# Binder mutants against a dinitrogenase cofactor biosynthesis domain protein

The target is the dinitrogenase iron-molybdenum cofactor biosynthesis domain-containing protein from Campylobacterales; the sequence shown may be one domain of it. In what follows, all structures and all effects on binding are inferred by computation, not observed.

Target sequence: MIAIPMHTKDATTLCDLYGKAPYFALLDETSGVFSVVENATQGEGPKCAKFLKSLGVDSTIFYHMGEGVYRAFEQHAISVYTAQHRYVSIDEIFINWGRFTQLDSTNFNELLDPGEGQSCQCGCH

Starting binder: SEEKVENVLQYLRYRFRNIKPSDEDWEEIKRFLEEGKDEELIEYLEERFGKSLDETFFKALRKRLSQ

Co-folded model of the target and the binder:
């Protein structure tokens, strides 16, 4: 099950800043069924790993992610994938799940911040 | 296939929340799904909502319909 950060419960694209996303879409990558849950850990980014793990999440995808959040996912054995560009949709994630780059110890420094300067569009502050 | 129909309806209700299809549109969509008329459904959606939908949507819909 894939966690996708969302700006609103009605959004169709992933939120730019992971740690401040107010919602998550929880996508079954096989069936394409998903639900939207409120991020109970908003503003406390590293705590979202434990929260999502408790919901049965094993993978997540981001555009911008803080290192503390990434390390929390690593600690909870949640696989982390980069979208590599803005506004990737739930539909694109579903269709292309095998095509996203997974972060690991060799690449996370370069991939956590894939093109500086743009602030979050998902209502993060 | 009842699972497929419900899964696709759930997806379409979410995806179309801002498009707001009429009750008649929803009745036609449900009928196509229940009768397994997947290509007729796609044609119907393209004709009625295609300006609001892109190729990624139709690829994702086809993948859901093939379940």
């Amino acid at each position: 099950m894939i966690a996708i950060p969302m700006h609103t419960k009605d959004a169709t694209t992933l939120c730019d800043l992971y740690g401040k996303a107010p919602y998550f879409a929880l996508l079954d990558e096989t069936s394409g069924v998903f639900s939207v849950v409120e991020n109970a850990t908003q503003g406390e980014g590293p705590k979202c790993a434990k929260f999502l793990k408790s919901l049965g999440v094993d993978s997540t995808i981001f555009y911008h992610m803080g290192e503390g959040v990434y390390r929390a996912f690593e600690q909870h054995a949640i696989s982390v994938y980069t979208a590599q560009h803005r506004y990737v949709s739930i539909d694109e994630i579903f269709i292309n799940w095998g095509r996203f780059t997974q972060l690991d110890s060799t690449n996370f420094n370069e991939l956590l911040d894939p093109g500086e300067g743009q602030s979050c569009q998902c209502g993060c502050h | 296939s009842e699972e497929k129909v419900e899964n696709v309806l759930q997806y379409l209700r979410y995806r179309f929340r801002n498009i707001k299809p009429s009750d008649e549109d929803w009745e036609e969509i449900k009928r196509f799904l229940e009768e397994g008329k997947d290509e007729e459904l796609i044609e119907y959606l393209e004709e009625r909502f295609g300006k609001s939908l892109d190729e990624t949507f139709f690829k994702a819909l086809r993948k859901r319909l093939s379940q």

1. The first mutant carried p.Arg17His in the binder's helix 1, with p.Lys59Thr and p.Lys63Tyr in helix 4. Arg17 had formed a salt bridge with target Asp10 and a hydrogen bond to its backbone. Lys59 packed against target Ile95, and Lys63 packed against target Phe94 while hydrogen-bonding to its backbone. The mutant scored far below the starting design, which remained the running best. No trustworthy placement was predicted, so the new contacts cannot be read. Both lysine substitutions gave up a positive charge, which may have contributed.

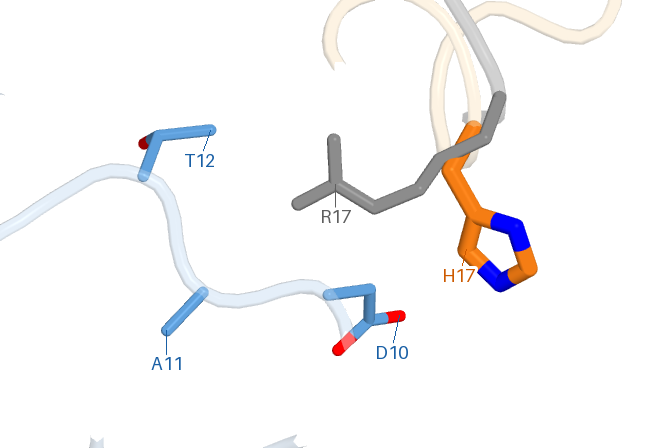
Close-up of p.Arg17His near target Asp10, Ala11 and Thr12, with the old side chain gray, the new one orange and target residues blue. Throughout, dashed lines are the polar contacts of just the one model drawn; the text goes by what most predictions agree on, which may be fewer bonds.

2. Two neighbors in helix 1 changed next: p.Tyr14Asp and p.Arg15His. Tyr14 had packed on target Asp10 and Phe34 and hydrogen-bonded to the backbone of Ala11, while Arg15 held a salt bridge with target Asp91. Predicted binding was greatly reduced, and neither substitution was kept. The model gave no reliable pose. A likely factor is charge, since Asp14 would place a negative group where the ring had sat near target Asp10.

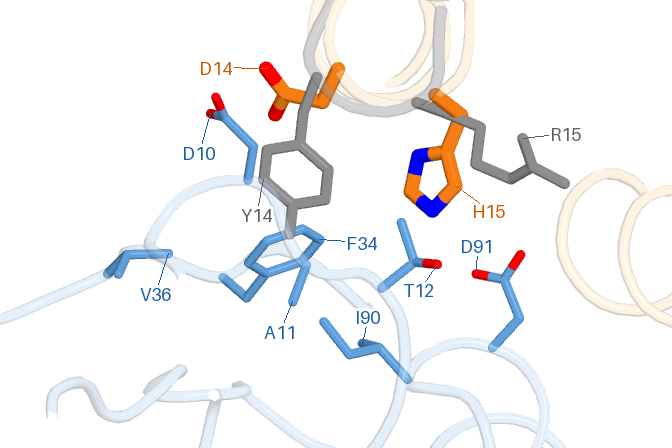
Close-up of p.Tyr14Asp and p.Arg15His, with target Asp10, Ala11, Phe34 and Asp91 among the residues drawn.

3. Helix 1 took three substitutions here: p.Tyr11Phe, p.Arg15Gly and p.Arg17Asn. Tyr11 had packed on target Asp91 and hydrogen-bonded to it, Arg15 paired with the same aspartate, and Arg17 paired with target Asp10. The mutant was predicted to impair binding severely, so the starting design stayed in place. Its pose was too uncertain to show new contacts. Phe11 has no hydroxyl and Gly15 no charge, so weaker attraction to Asp91 is a plausible cause.

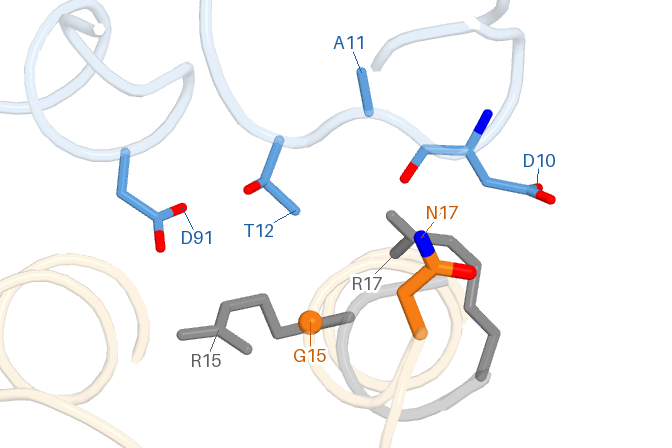
Close-up of p.Arg17Asn and p.Arg15Gly, laid onto the earlier design's pose, near target Asp10, Ala11, Thr12 and Asp91.

4. This mutant paired p.Gln10Leu in helix 1 with p.Ala60Tyr in helix 4. Gln10 had only brushed target Val33 and Phe34; Ala60 packed closely on target Asp91 and Ile95. The result scored far below the running best, and both substitutions were dropped. Again the binder could not be placed with confidence. Tyrosine is much larger than alanine, so crowding at position 60 is a reasonable guess, though Leu10 may share the blame.

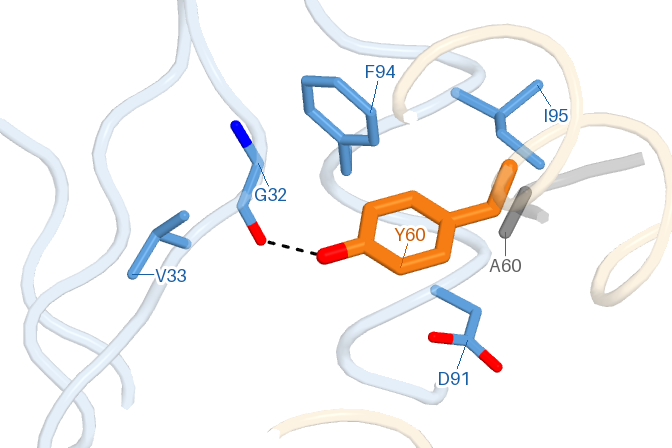
Close-up of p.Ala60Tyr near target Gly32, Val33, Asp91, Phe94 and Ile95.

5. Position 14 changed again, through p.Tyr14Arg, alongside p.Arg15His and helix 4's p.Phe57Leu. Tyr14 and Arg15 still made the contacts described for the starting design, and Phe57 lightly touched target Asp91. Predicted binding fell by a large margin, leaving the running best unaltered. No dependable pose emerged. Replacing Tyr14's aromatic ring with a charged chain beside target Phe34 may have been costly, but the three effects cannot be separated.

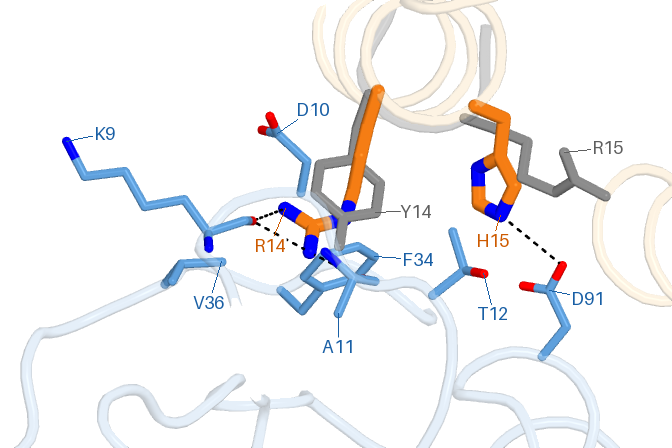
Close-up of p.Tyr14Arg and p.Arg15His, with target Asp10, Ala11, Phe34 and Asp91 among the residues drawn.

6. Next came p.Tyr11Asn and p.Arg17Gln, both in helix 1. Tyr11 had packed on and hydrogen-bonded to target Asp91, while Arg17 had its salt bridge and backbone hydrogen bond at target Asp10. This mutant scored above the starting design and became the running best, carrying both substitutions forward. Asn11 now made only slight contact with target Phe34, and Gln17 still packed on Asp10 without the salt bridge. Binder Tyr14 gained contacts with target Ala11 and Val36 and a hydrogen bond to the backbone of Lys9, which may have offset the losses.

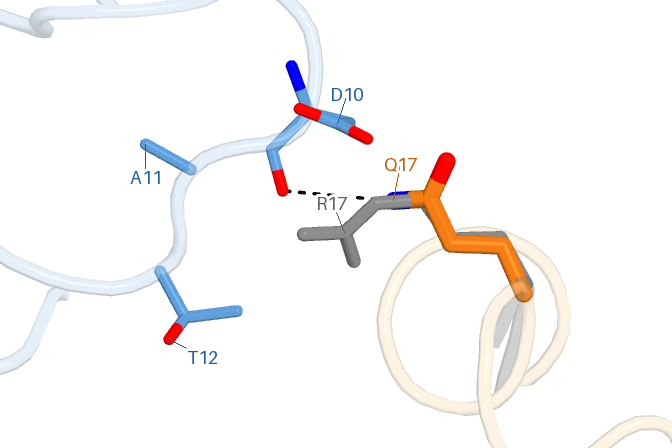
Close-up of p.Arg17Gln near target Asp10, Ala11 and Thr12.

7. The substitutions here were p.Ala60Arg in helix 4 and p.Gln67Tyr in the loop at the binder's end. Ala60 packed on target Asp91, and Gln67 on target Ser31. Predicted binding was strongly reduced, so Ala60 and Gln67 were retained. The new side chains could not be positioned reliably. Arginine's opposite charge might have been expected to suit Asp91, so its size is the likelier problem at position 60.

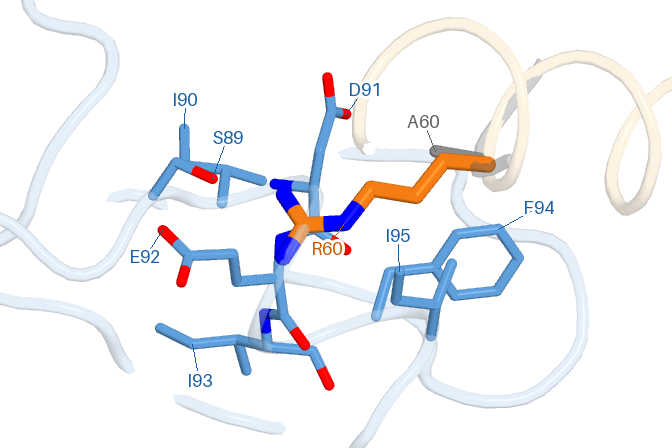
Close-up of p.Ala60Arg, laid onto the earlier design's pose, with target Asp91, Glu92, Phe94 and Ile95 among the residues drawn.

8. In helix 1, p.Asn11Arg was combined with p.Arg64Ile in helix 4. Asn11 barely met target Phe34, whereas Arg64 hydrogen-bonded to the backbone of target Gly32, paired with Asp91 and packed on Phe94. The mutant scored below the running best, though not drastically, and was set aside. Arg11 took over the salt bridge with Asp91 and the hydrogen bond to Gly32's backbone, and also packed on Phe34. Ile64 kept only its packing on Phe94. The contacts do not explain the drop, since the lost interactions were largely replaced.

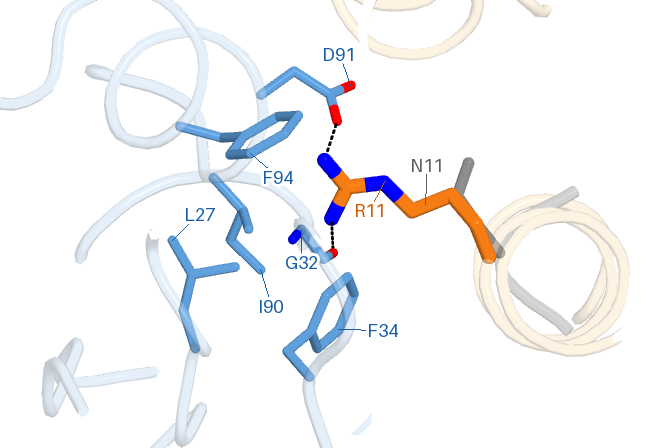
Close-up of p.Asn11Arg, with target Gly32, Phe34, Asp91 and Phe94 among the residues drawn.

9. The ninth mutant combined p.Tyr14Gln in helix 1 with p.Arg64Leu in helix 4. Tyr14 packed on target Lys9, Asp10, Ala11, Phe34 and Val36 and hydrogen-bonded to the backbones of Lys9 and Ala11. Arg64 retained its contacts with Gly32, Asp91 and Phe94. It was predicted to impair binding greatly, and the running best did not change. No confident arrangement was found. Gln14 lacks an aromatic ring and Leu64 lacks a charge; either loss could matter.

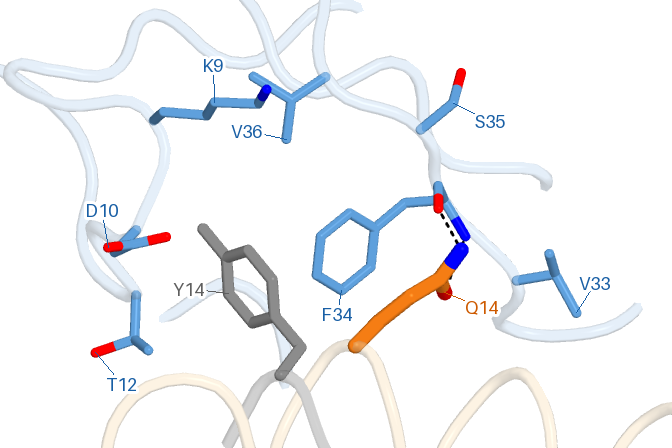
Close-up of p.Tyr14Gln, with target Lys9, Asp10, Phe34 and Val36 among the residues drawn.

10. Two helix 1 positions changed: p.Asn7Ile and p.Asn11Tyr, the latter restoring the starting residue. Asn7 packed on target Val33, and Asn11 had its slight contact with Phe34. Predicted binding was improved, and both substitutions entered the running best. Ile7 still packed on Val33, while Tyr11 packed on Phe34 and hydrogen-bonded to Asp91. Binder Arg15 gained a salt bridge with Asp91 as Arg64 lost its own. Greater apolar and aromatic surface against Val33 and Phe34 probably helped.

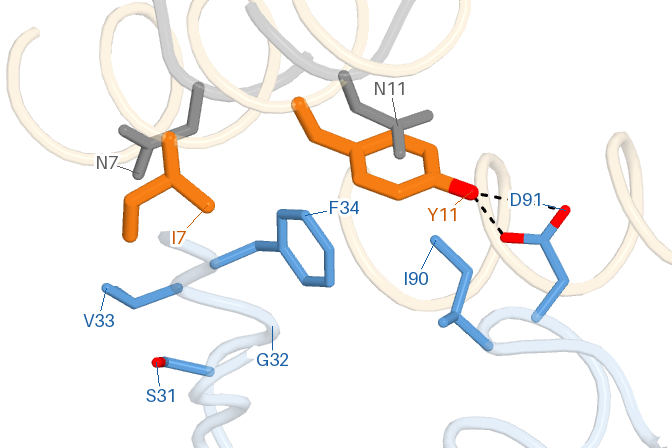
Close-up of p.Asn11Tyr and p.Asn7Ile, with target Val33, Phe34 and Asp91 among the residues drawn.

11. This mutant had p.Tyr11Thr in helix 1, plus p.Ala60Gly and p.Arg64Tyr in helix 4. Tyr11 made the contacts just described, Ala60 packed on target Asp91, and Arg64 packed on Gly32 and Phe94 with a hydrogen bond to Gly32's backbone. It scored far below the running best, so all three reverted. The predicted pose was not dependable. Thr11 has no ring to lay against Phe34, one plausible loss among three.

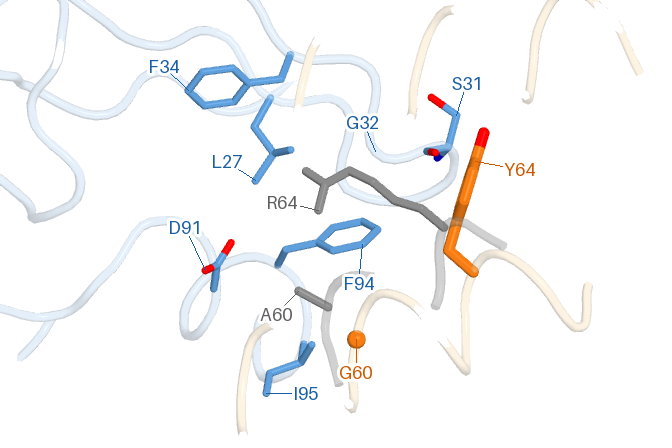
Close-up of p.Arg64Tyr and p.Ala60Gly, laid onto the earlier design's pose, with target Gly32, Asp91, Phe94 and Ile95 among the residues drawn.

12. Here p.Val5Ala and p.Tyr14Phe in helix 1 joined p.Thr56Ser in helix 4. Val5 had no steady target contact. Tyr14 packed on target Lys9, Asp10, Phe34, Val36 and Ile90 and hydrogen-bonded to Ala11's backbone; Thr56 packed on Asp91 and Glu92. The mutant was predicted to improve binding, and all three substitutions were carried forward. Phe14 kept its packing except on Lys9, but lost the hydrogen bond. Ser56 touched the target only lightly, and Ala5 not steadily. These contacts do not account for the gain.

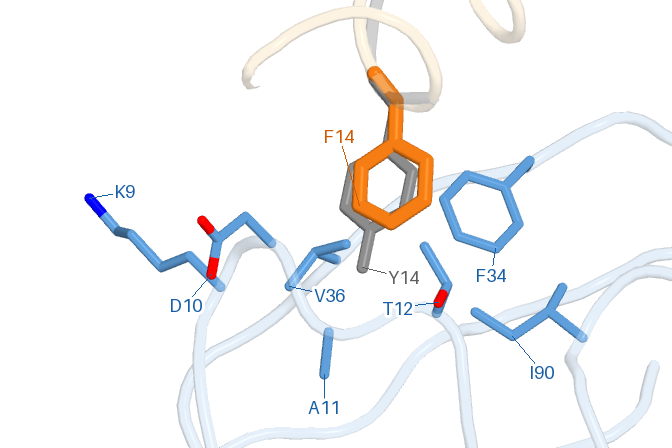
Close-up of p.Tyr14Phe, with target Asp10, Ala11, Phe34, Val36 and Ile90 among the residues drawn.

13. Next, p.Phe14Tyr in helix 1 was paired with p.Phe57Ser in helix 4. Phe14 packed on target Asp10, Phe34, Val36 and Ile90, while Phe57 grazed Asp91. Predicted binding was reduced, and Phe14 and Phe57 stayed. Tyr14 regained the hydrogen bond to Ala11's backbone but lost its packing on Ile90; Ser57 formed a hydrogen bond to Asp91. The contacts give no clear reason, though losing the large apolar ring at position 57 may have hurt.

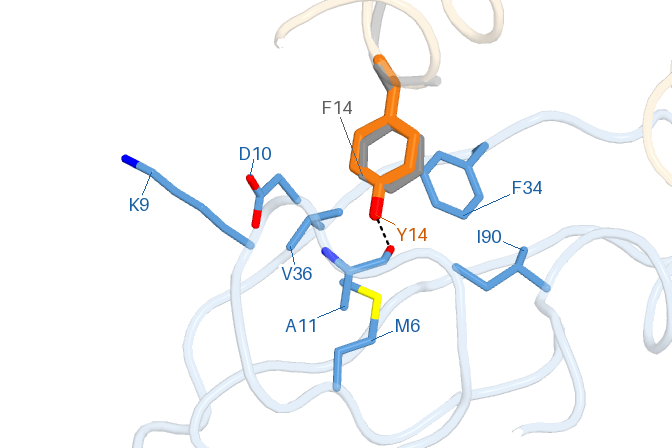
Close-up of p.Phe14Tyr, with target Asp10, Ala11, Phe34, Val36 and Ile90 among the residues drawn.

14. The same p.Phe14Tyr appeared with p.Lys63Gln in helix 4. Phe14's contacts were unchanged from the previous comparison, and Lys63 packed on target Phe94 while hydrogen-bonding to its backbone. This mutant scored far below the running best and was not adopted. Tyr14 kept all of Phe14's packing, adding Lys9 and the hydrogen bond to Ala11's backbone. Gln63 still packed on Phe94 but lost its hydrogen bond there, a likely contributor along with the lost positive charge.

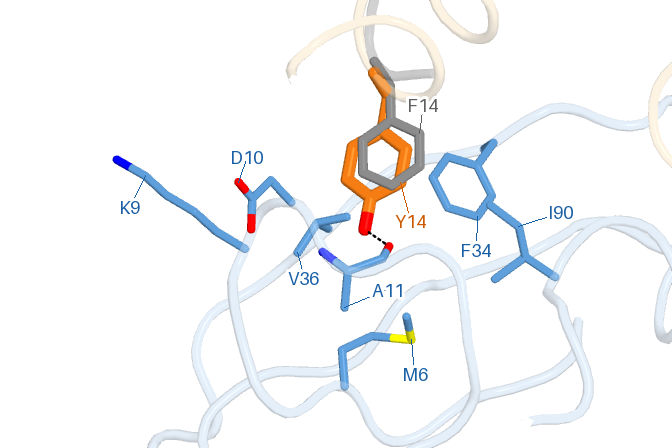
Close-up of p.Phe14Tyr, with target Lys9, Asp10, Ala11, Phe34 and Ile90 among the residues drawn.

15. Three helix 1 substitutions came together: p.Gln10Asn, p.Phe14Ile and p.Arg15Met. Gln10 hydrogen-bonded to the backbone of target Phe34, Phe14 packed as before, and Arg15 packed on Thr12 and paired with Asp91. Predicted binding dropped sharply, and the running best stood. No pose could be trusted. Met15 cannot form a salt bridge with Asp91, and Ile14 is not aromatic; both are plausible causes.

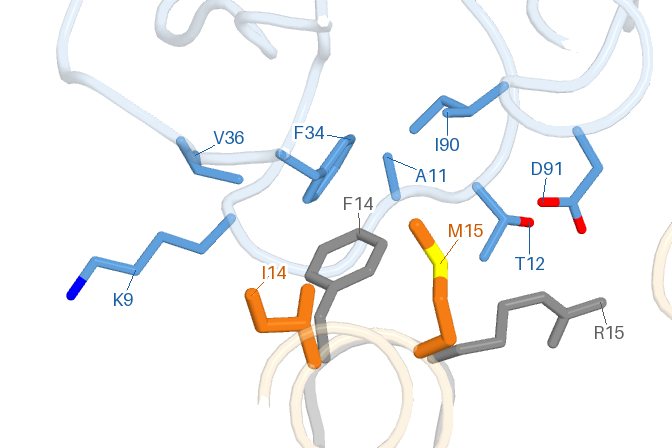
Close-up of p.Phe14Ile and p.Arg15Met, laid onto the earlier design's pose, with target Thr12, Phe34, Val36 and Asp91 among the residues drawn.

16. Helix 1 changed at three positions: p.Val8Thr, p.Gln10His and p.Phe14Tyr. Val8 had no steady target contact, while Gln10 and Phe14 made the contacts given above. The mutant scored above the running best and replaced it, with all three substitutions retained. His10 preserved the hydrogen bond to Phe34's backbone. Tyr14 packed on Lys9, Asp10, Ala11, Phe34 and Val36 and hydrogen-bonded to Ala11's backbone. Binder Tyr11 gained packing on Ile90 and Phe57 on Asp91, although binder Asn18 lost a hydrogen bond to Asp10. The wider aromatic packing may explain the gain.

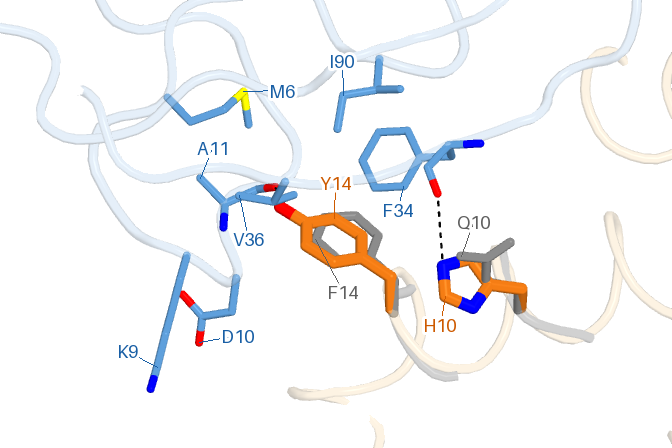
Close-up of p.Phe14Tyr and p.Gln10His, with target Lys9, Asp10, Ala11, Phe34 and Val36 among the residues drawn.

17. Away from helix 1, p.Glu46Lys and p.Ser52Asp in helix 3 accompanied p.Phe57Ser in helix 4. Neither Glu46 nor Ser52 had a steady target contact; Phe57 packed on target Asp91. The mutant was predicted to impair binding by a wide margin, and none of its substitutions was kept. Its pose was unreliable. Loss of the bulky ring at position 57 is a possible reason, but the helix 3 changes cannot be excluded.

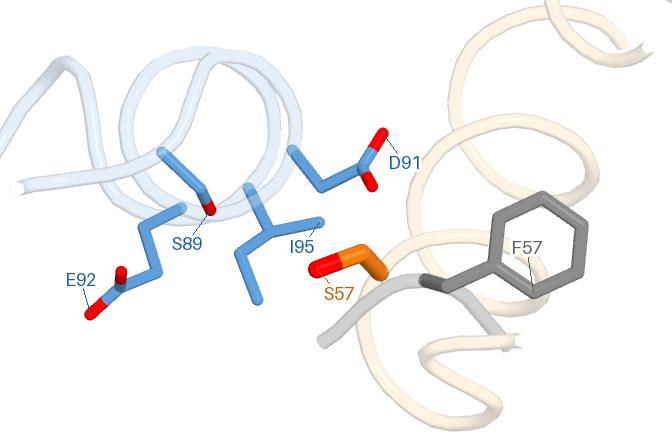
Close-up of p.Phe57Ser, laid onto the earlier design's pose, near target Ser89, Asp91, Glu92 and Ile95.

18. The last mutant combined p.Phe57Ser and p.Arg62Glu in helix 4 with p.Gln67Leu in the end loop. Phe57 packed on target Asp91, Arg62 had no steady contact, and Gln67 packed on Ser31 and hydrogen-bonded to the backbone of Thr30. Predicted binding was far lower, so the running best was left as it was. Ser57 hydrogen-bonded to Asp91, Glu62 made no steady contact, and Leu67 lost both of its predecessor's interactions. Apolar leucine cannot replace glutamine's hydrogen bond, a likely part of the loss.

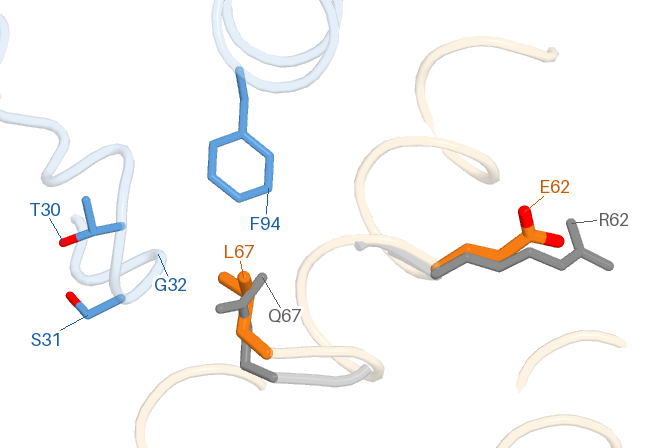
Close-up of p.Gln67Leu and p.Arg62Glu near target Thr30, Ser31, Gly32 and Phe94.

The sixteenth mutant is therefore the final design, scoring far above the starting binder. It differs from the start by p.Val5Ala, p.Asn7Ile, p.Val8Thr, p.Gln10His, p.Arg17Gln and p.Thr56Ser.

Final binder: SEEKAEITLHYLRYRFQNIKPSDEDWEEIKRFLEEGKDEELIEYLEERFGKSLDESFFKALRKRLSQ

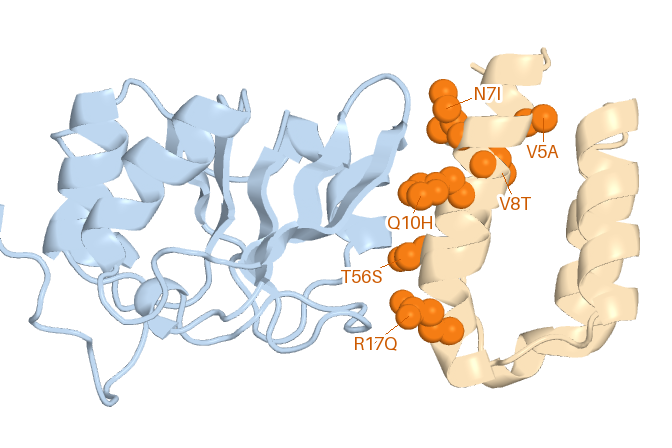
The whole final complex, with the target pale blue, the binder pale orange and the side chains that differ from the start shown as orange spheres.

What this target wants from a binder, according to these predictions, is an aromatic and apolar face on helix 1 flanked by well-placed polar and charged groups. Position 14 favors an aromatic ring against target Phe34 and Val36: Tyr and Phe both appeared in improved designs, while Asp, Arg, Gln and Ile appeared only in much weaker ones. Position 11 seems best as Tyr, meeting Phe34 and Asp91, and position 7 accepts Ile against Val33. Position 10 favors a side chain that can hydrogen-bond to Phe34's backbone, as Gln and His did.

Arg15 is worth keeping for Asp91, since His, Gly and Met all coincided with large losses. Position 17 does not need a positive charge, because Gln served well beside Asp10. On helix 4, the predictions favor small Ala60, Phe57, Lys59, and Lys63 and Arg64 near Phe94, with Gln67 reaching Thr30 and Ser31 beyond the helix. The patterns to avoid are bulk at position 60, loss of the ring at 14, and loss of the charge at 15 or 63. Because every mutant combined several substitutions, these remain tendencies, not proven effects of single residues.